Fitting a helical minibinder to MraZ

This site on the bacterial transcriptional regulator MraZ mixes nonpolar side chains with charged ones across strands, loops and helices. A binder must cover the greasy surface without stripping water from charges that it leaves unpaired.

The target sequence is: MASFKGTYVYTLDPKNRFNIPAKMRNAFIPEDHDGVVLTRGFDQCIYVYSMTEWKKLEEKFRTLSIMDGNTRKLIRLISGNAHEYDLDKQGRVVIPHTLLGFAQIEKEILIIGMLNWIEVWNPKIYEEVHRNFDLEKTAEKMVSF

The starting binder, 73 residues long, is: SNEDWMVLLLLAKADSYLEFRLIMADQKEREMKESGTLTKKEKKKLDEERKRLKKRKKRIGKKFNKLEKKMNQ

Here is the predicted structure of the unmutated complex.
């Protein structure tokens, strides 16, 4: 199971590519075949999955009831916007124009490990979303002892 | 358990936000140096903010490591 960790601020190159950070790339396994899937996030950001993590998500989707409208909407959002790519030799991946538009990314990006996936954000949107939410306190309230 | 995994994820998100703020503080100092606007007062303010952020990250890191270890047992 992949464990993506870390926080990085990068700038896209002129071809809208970025390097997967080396520590995150180390969490890829041979079964990934250097493949990634990019899709829309629940927030205004981009989710990046290794191929093996993507297949786990697809398997989970197959266990959900498609008779539920919210479940269909979730599957449509994530799977319907998915783009499969290979990392190049330098560990770079291109972000398609539709995802750049959705995430409102121009040049500067924030890359965050989310254990099972990676997130790519416009740094300004990330700050706005998280400014008034105390994630540490929320996590403490969920711990039961 | 699912609750433990959710807490681990929230701790990771919290650490990411604090690291982002550290990166932004470093970027702000660099920009002020390049423009010649970094006063001693501004430098002290940034140093104090970074110190507070690092202390919070250390606390979160300890909680993350403790929970991750528990979950692997």

All structures and effects on binding here come from computational prediction, not measurement.

At the outset, the binder's first helix lies against target residues including Leu110, Leu115, Tyr126 and Met142, while its second forms salt bridges to target Lys5, Glu136 and Glu140. Every replacement is in the binder, and each mutant is built from and compared with the baseline, the best design so far.

According to the model, p.Leu11Ile + p.Lys13Ser likely has no effect on binding, so the baseline stays. In the first helix, the new isoleucine only grazes target Ala139 and the serine only grazes target Met114, where their predecessors sat firmly. A new salt bridge from binder Arg59 to target Glu140 may compensate.

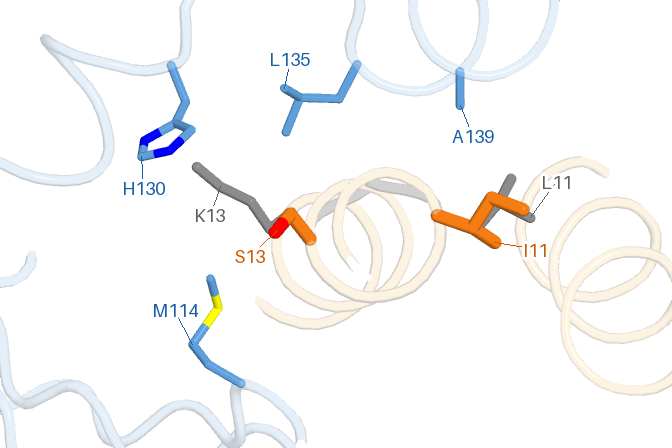
The replacements p.Leu11Ile + p.Lys13Ser, with old side chains gray, new ones orange, and target Met114, His130, Leu135 and Ala139 blue. Throughout, dashed lines are the polar contacts of just the one model drawn; the text follows the consensus of the predictions, so the two can differ.

Compared with the baseline, p.Glu19Tyr + p.Arg59Asn produces far looser predicted binding. Tyrosine meets target Thr7 as glutamate did, but the short, neutral asparagine in the second helix gives up the salt bridge to target Glu136. That loss may contribute, along with first-helix contacts that disappear elsewhere.

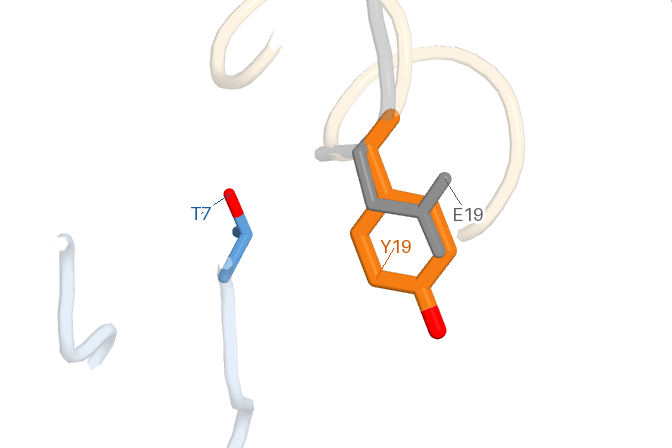
The replacement p.Glu19Tyr beside target Thr7.

For p.Leu10Met + p.Ala12Phe, the computed verdict is an impaired binder. Methionine adds target Thr138 to its partners, and phenylalanine reaches target Lys5, Gly113 and Met114. However, binder Leu8 and Leu9 lose target Leu115 and Trp117, respectively, suggesting that the added bulk unseats its neighbors.

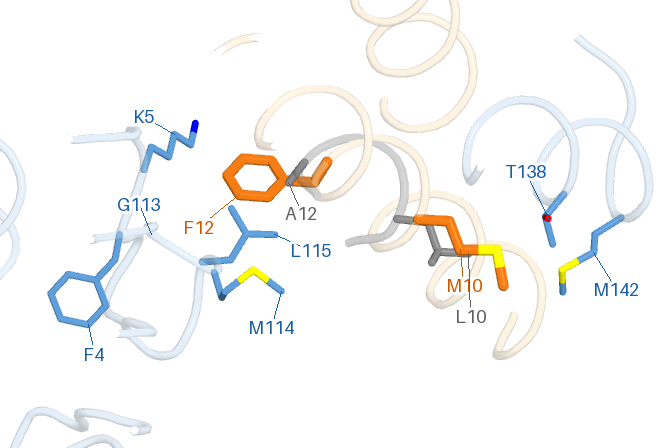
The replacements p.Leu10Met + p.Ala12Phe among target Lys5, Met114, Leu115, Thr138 and Met142.

The next mutant modeled is p.Glu68Tyr + p.Lys70Ala, and it appears to impair binding. Binder position 70 has no stable partner before or after. The likelier cause is nearby in the second helix, where neutral tyrosine cannot keep the glutamate's salt bridge to target Lys5.

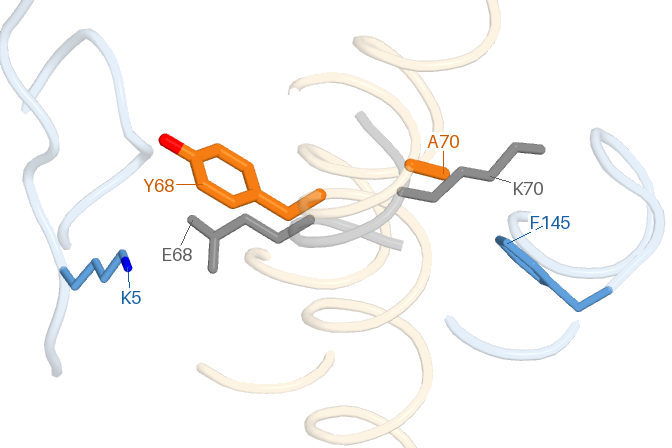
The replacements p.Glu68Tyr + p.Lys70Ala with target Lys5 and Phe145.

The predicted affinity of p.Ser16Ala + p.Gln27Arg probably rises above the baseline. Alanine forfeits a hydrogen bond to target Thr7 but still rests against nonpolar Ile112. Farther along the first helix, arginine turns a glancing contact with target Glu108 into a salt bridge. Either change could explain the gain, and both enter the baseline.

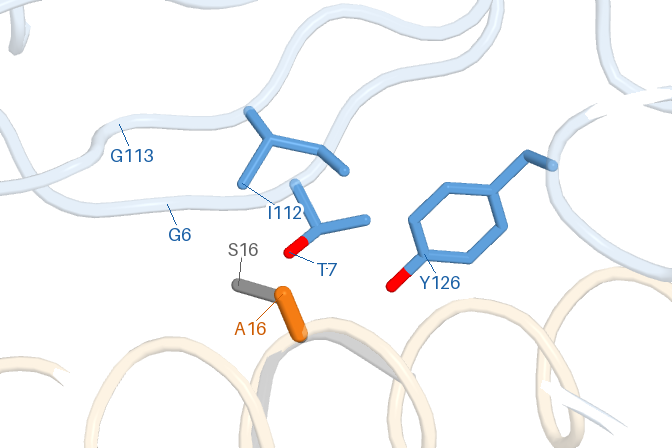
The replacement p.Ser16Ala near target Thr7, Ile112 and Tyr126.

The model indicates that p.Leu9Val + p.Phe20Tyr likely diminishes binding. The shorter valine scarcely reaches target Met114, Leu115 and Trp117, which leucine covered. Tyrosine keeps target Leu110, Tyr126 and Glu127 but loses Pro123, perhaps because its hydroxyl shifts the ring.

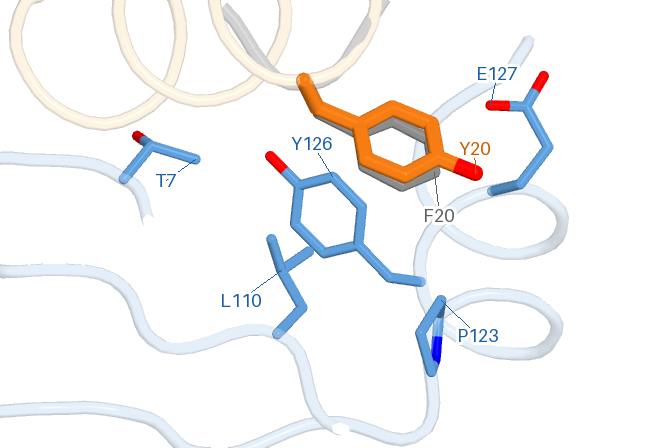
The replacement p.Phe20Tyr among target Leu110, Pro123, Tyr126 and Glu127.

Relative to the baseline, p.Asp4Asn + p.Tyr17Asp gives looser computed binding. Binder position 4 makes no lasting contact either way. Aspartate at 17 still touches and hydrogen-bonds to target Tyr126 but misses His130. A new salt bridge between binder Lys13 and target Glu119 apparently cannot make up for the missing ring.

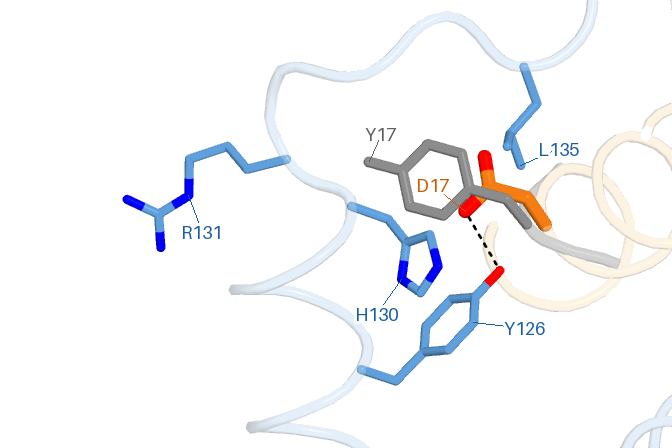
The replacement p.Tyr17Asp near target Tyr126, His130 and Leu135.

The mutant p.Phe20Tyr + p.Arg27Ala is judged a greatly impaired binder in the prediction. Tyrosine again loses target Pro123, and alanine abolishes the salt bridge to target Glu108. The fall is steeper than for the earlier Tyr20 mutant, suggesting that this bridge matters, although neither replacement is tested alone.

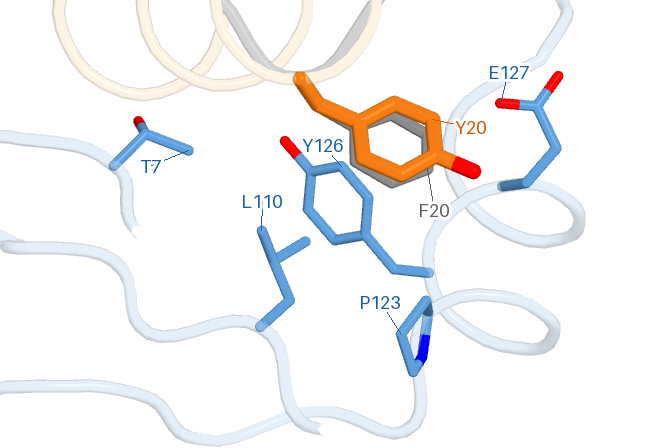
The replacement p.Phe20Tyr with target Thr7, Leu110, Pro123 and Tyr126.

Modeled next is p.Val7Thr + p.Leu10Ala, which appears to enhance binding. Threonine, shaped much like valine, stays against target Met142 and Val143 while adding a hydroxyl. Alanine releases target Thr138 but retains Ala139 and Met142, and binder Tyr17 gains target Leu135. Less bulk may let the first helix settle better. Both replacements are carried forward.

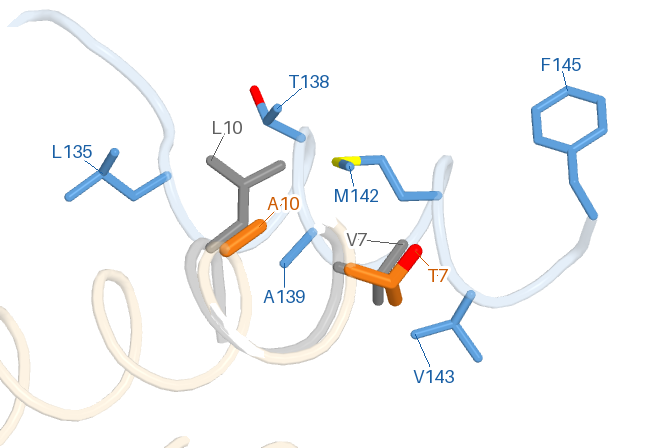
The replacements p.Val7Thr + p.Leu10Ala facing target Thr138, Ala139, Met142 and Val143.

With p.Trp5Tyr + p.Lys63Leu, expected affinity probably climbs above the baseline. Tyrosine leaves target Leu115 but adds a hydrogen bond to Asn116 in the same loop. In the second helix, leucine exchanges a salt bridge to target Glu140 for nonpolar contact with Val143, and binder Lys66 gains target Phe145. Covering this greasy tail may repay the lost charge pair. This mutant becomes the baseline.

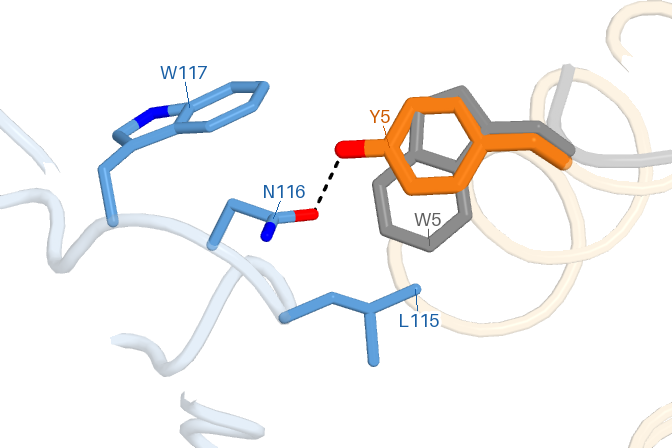
The replacement p.Trp5Tyr beside target Leu115, Asn116 and Trp117.

By the model's account, p.Leu18Ile + p.Arg27Lys likely leaves binding unchanged, and the baseline stands. Isoleucine touches target Glu136 as leucine did, and lysine preserves the salt bridge to target Glu108. Either positive side chain seems to serve at binder position 27.

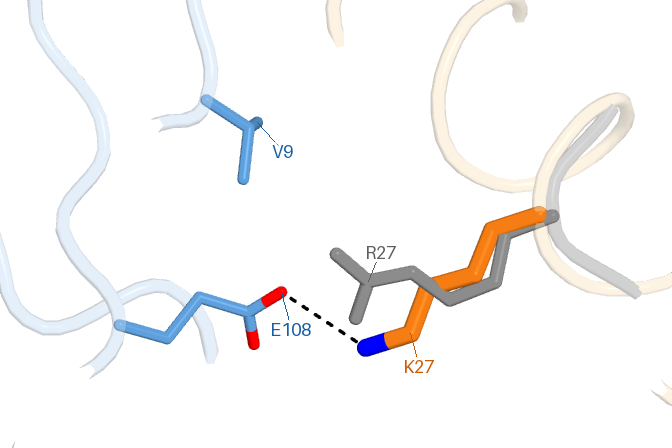
The replacement p.Arg27Lys with target Val9 and Glu108.

Set against the baseline, p.Ile23Trp + p.Phe64Asp yields looser predicted binding. Tryptophan keeps target Val9 and reaches Glu108 and Pro123, but leaves Thr7. Aspartate pairs with target Lys5 while abandoning Leu115, which binder Leu8 also loses. Uncovering that leucine may cost more than the salt bridge returns.

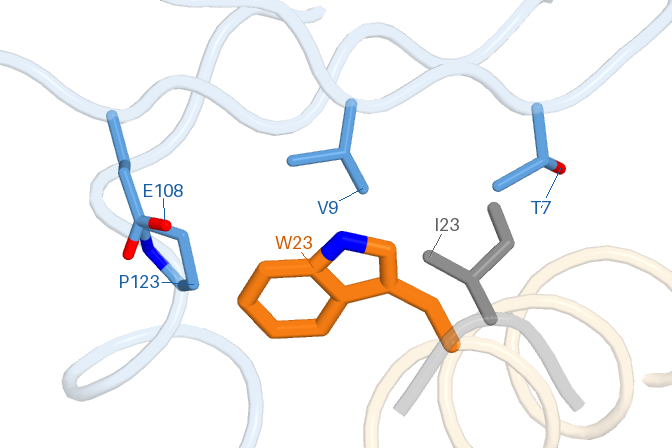
The replacement p.Ile23Trp among target Thr7, Val9, Glu108 and Pro123.

For p.Leu63Met + p.Phe64Leu, the prediction is a weaker binder. Methionine lies against target Glu140 instead of Val143, and leucine fails to hold target Lys5 and Leu115 as the larger ring did. The second helix thus seems to lose useful nonpolar support.

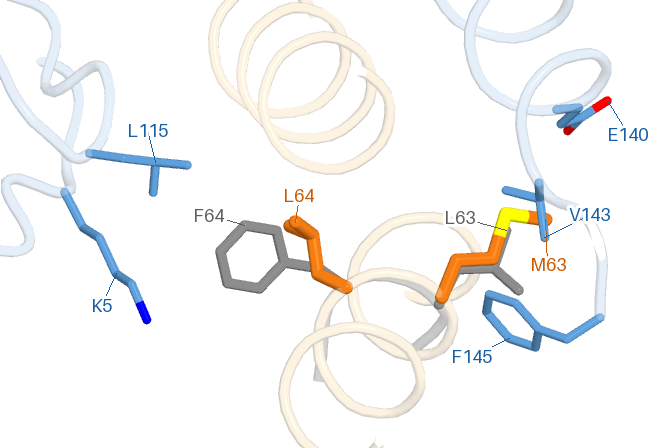
The replacements p.Leu63Met + p.Phe64Leu with target Lys5, Leu115, Glu140 and Val143.

When p.Ala12Lys + p.Ile23Val is modeled, it appears to impair binding. Lysine adds contact with target Met114 and Lys5, possibly bringing like charges together. The smaller valine keeps target Val9 but loses Thr7, and binder Leu63 slips off target Val143.

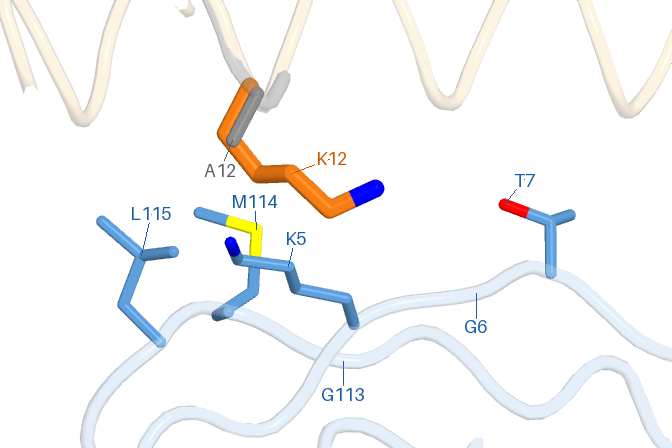
The replacement p.Ala12Lys near target Lys5, Met114 and Leu115.

The computed affinity of p.Leu8Tyr + p.Phe20Arg probably sinks far below the baseline. The model cannot place this mutant reliably, so no new contacts explain the result. Previously, leucine met target Leu115 and phenylalanine nestled among target Leu110, Pro123 and Tyr126, where burying a charge would plausibly be costly.

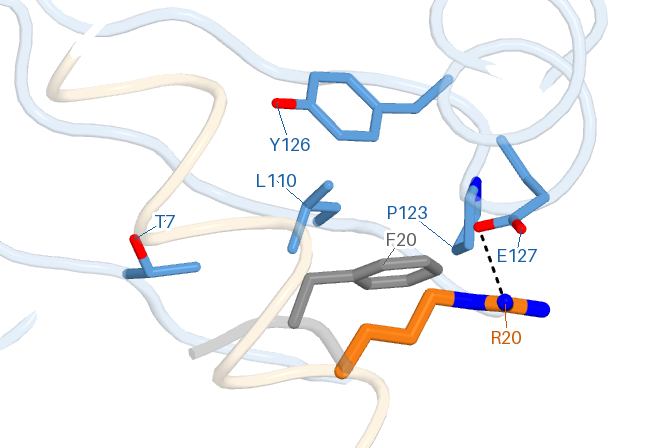
The replacement p.Phe20Arg with target Leu110, Pro123, Tyr126 and Glu127.

The model suggests that p.Leu8Glu + p.Arg27Gln likely diminishes binding. Glutamate stays on target Leu115 and pairs with Lys5, but binder Phe64 loses both of those partners. Glutamine reduces the salt bridge with target Glu108 to a hydrogen bond. Either exchange could be responsible.

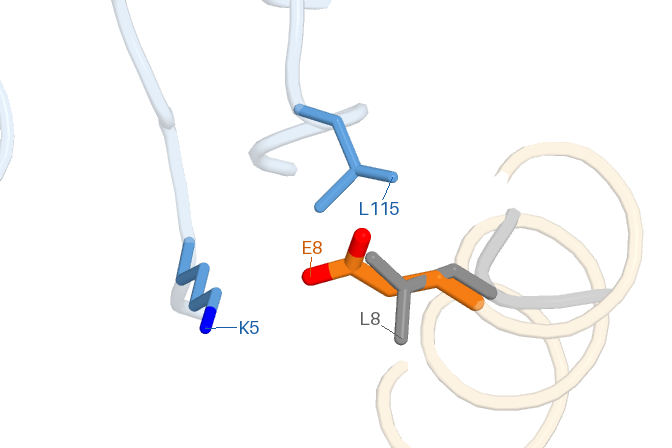
The replacement p.Leu8Glu beside target Lys5 and Leu115.

Compared with the baseline, p.Tyr5Ser + p.Ile23Gln produces looser modeled binding. Serine loses the hydrogen bond to target Asn116, presumably for lack of reach. Glutamine hydrogen-bonds to the backbone of target Thr7 but sacrifices isoleucine's snug fit against Thr7 and Val9.

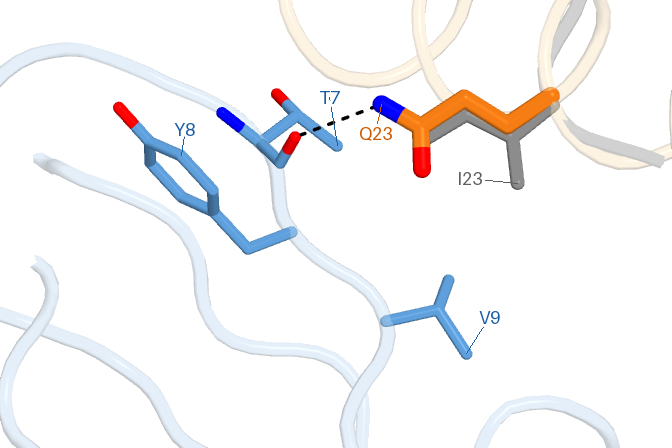
The replacement p.Ile23Gln along target Thr7, Tyr8 and Val9.

The best design overall is p.Trp5Tyr + p.Val7Thr + p.Leu10Ala + p.Ser16Ala + p.Gln27Arg + p.Lys63Leu. It is predicted to bind far better than the start, and its confidently modeled interface includes a hydrogen bond from binder Thr7 to the backbone of target Met142.

Its sequence is: SNEDYMTLLALAKADAYLEFRLIMADRKEREMKESGTLTKKEKKKLDEERKRLKKRKKRIGKLFNKLEKKMNQ

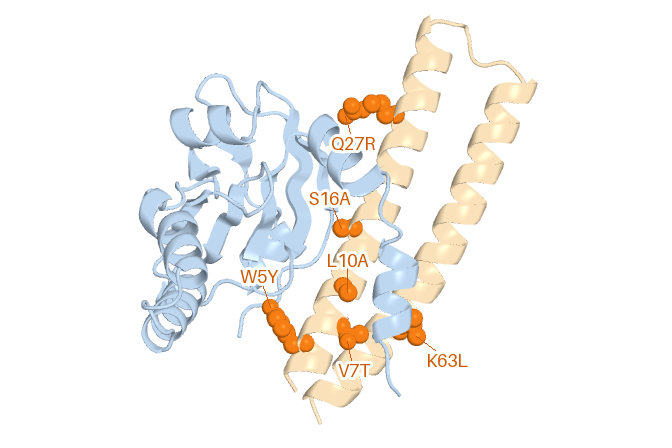
The whole final complex, with the target pale blue, the binder pale orange and side chains that differ from the start as orange spheres.

Because the replacements come in pairs, preferences at single positions remain inferences. In the binder's first helix, the predictions favor Phe20 against target Leu110 and Pro123, Tyr17 against target Tyr126 and His130, Ile23 across target Thr7 and Val9, and leucines at 8 and 9 around target Leu115. Small side chains suit binder positions 10, 12 and 16. In the second helix, the predictions favor Leu63 on target Val143 and Phe64 on target Lys5 and Leu115.

Around this core, they favor hydrogen-bonding side chains at binder positions 5 and 7, positive charges at 27 and 59 for target Glu108 and Glu136, and a negative charge at 68 for target Lys5. They disfavor crowding binder position 12, adding polarity at 20, shrinking the large nonpolar anchors, and gaining a polar contact at the expense of established packing.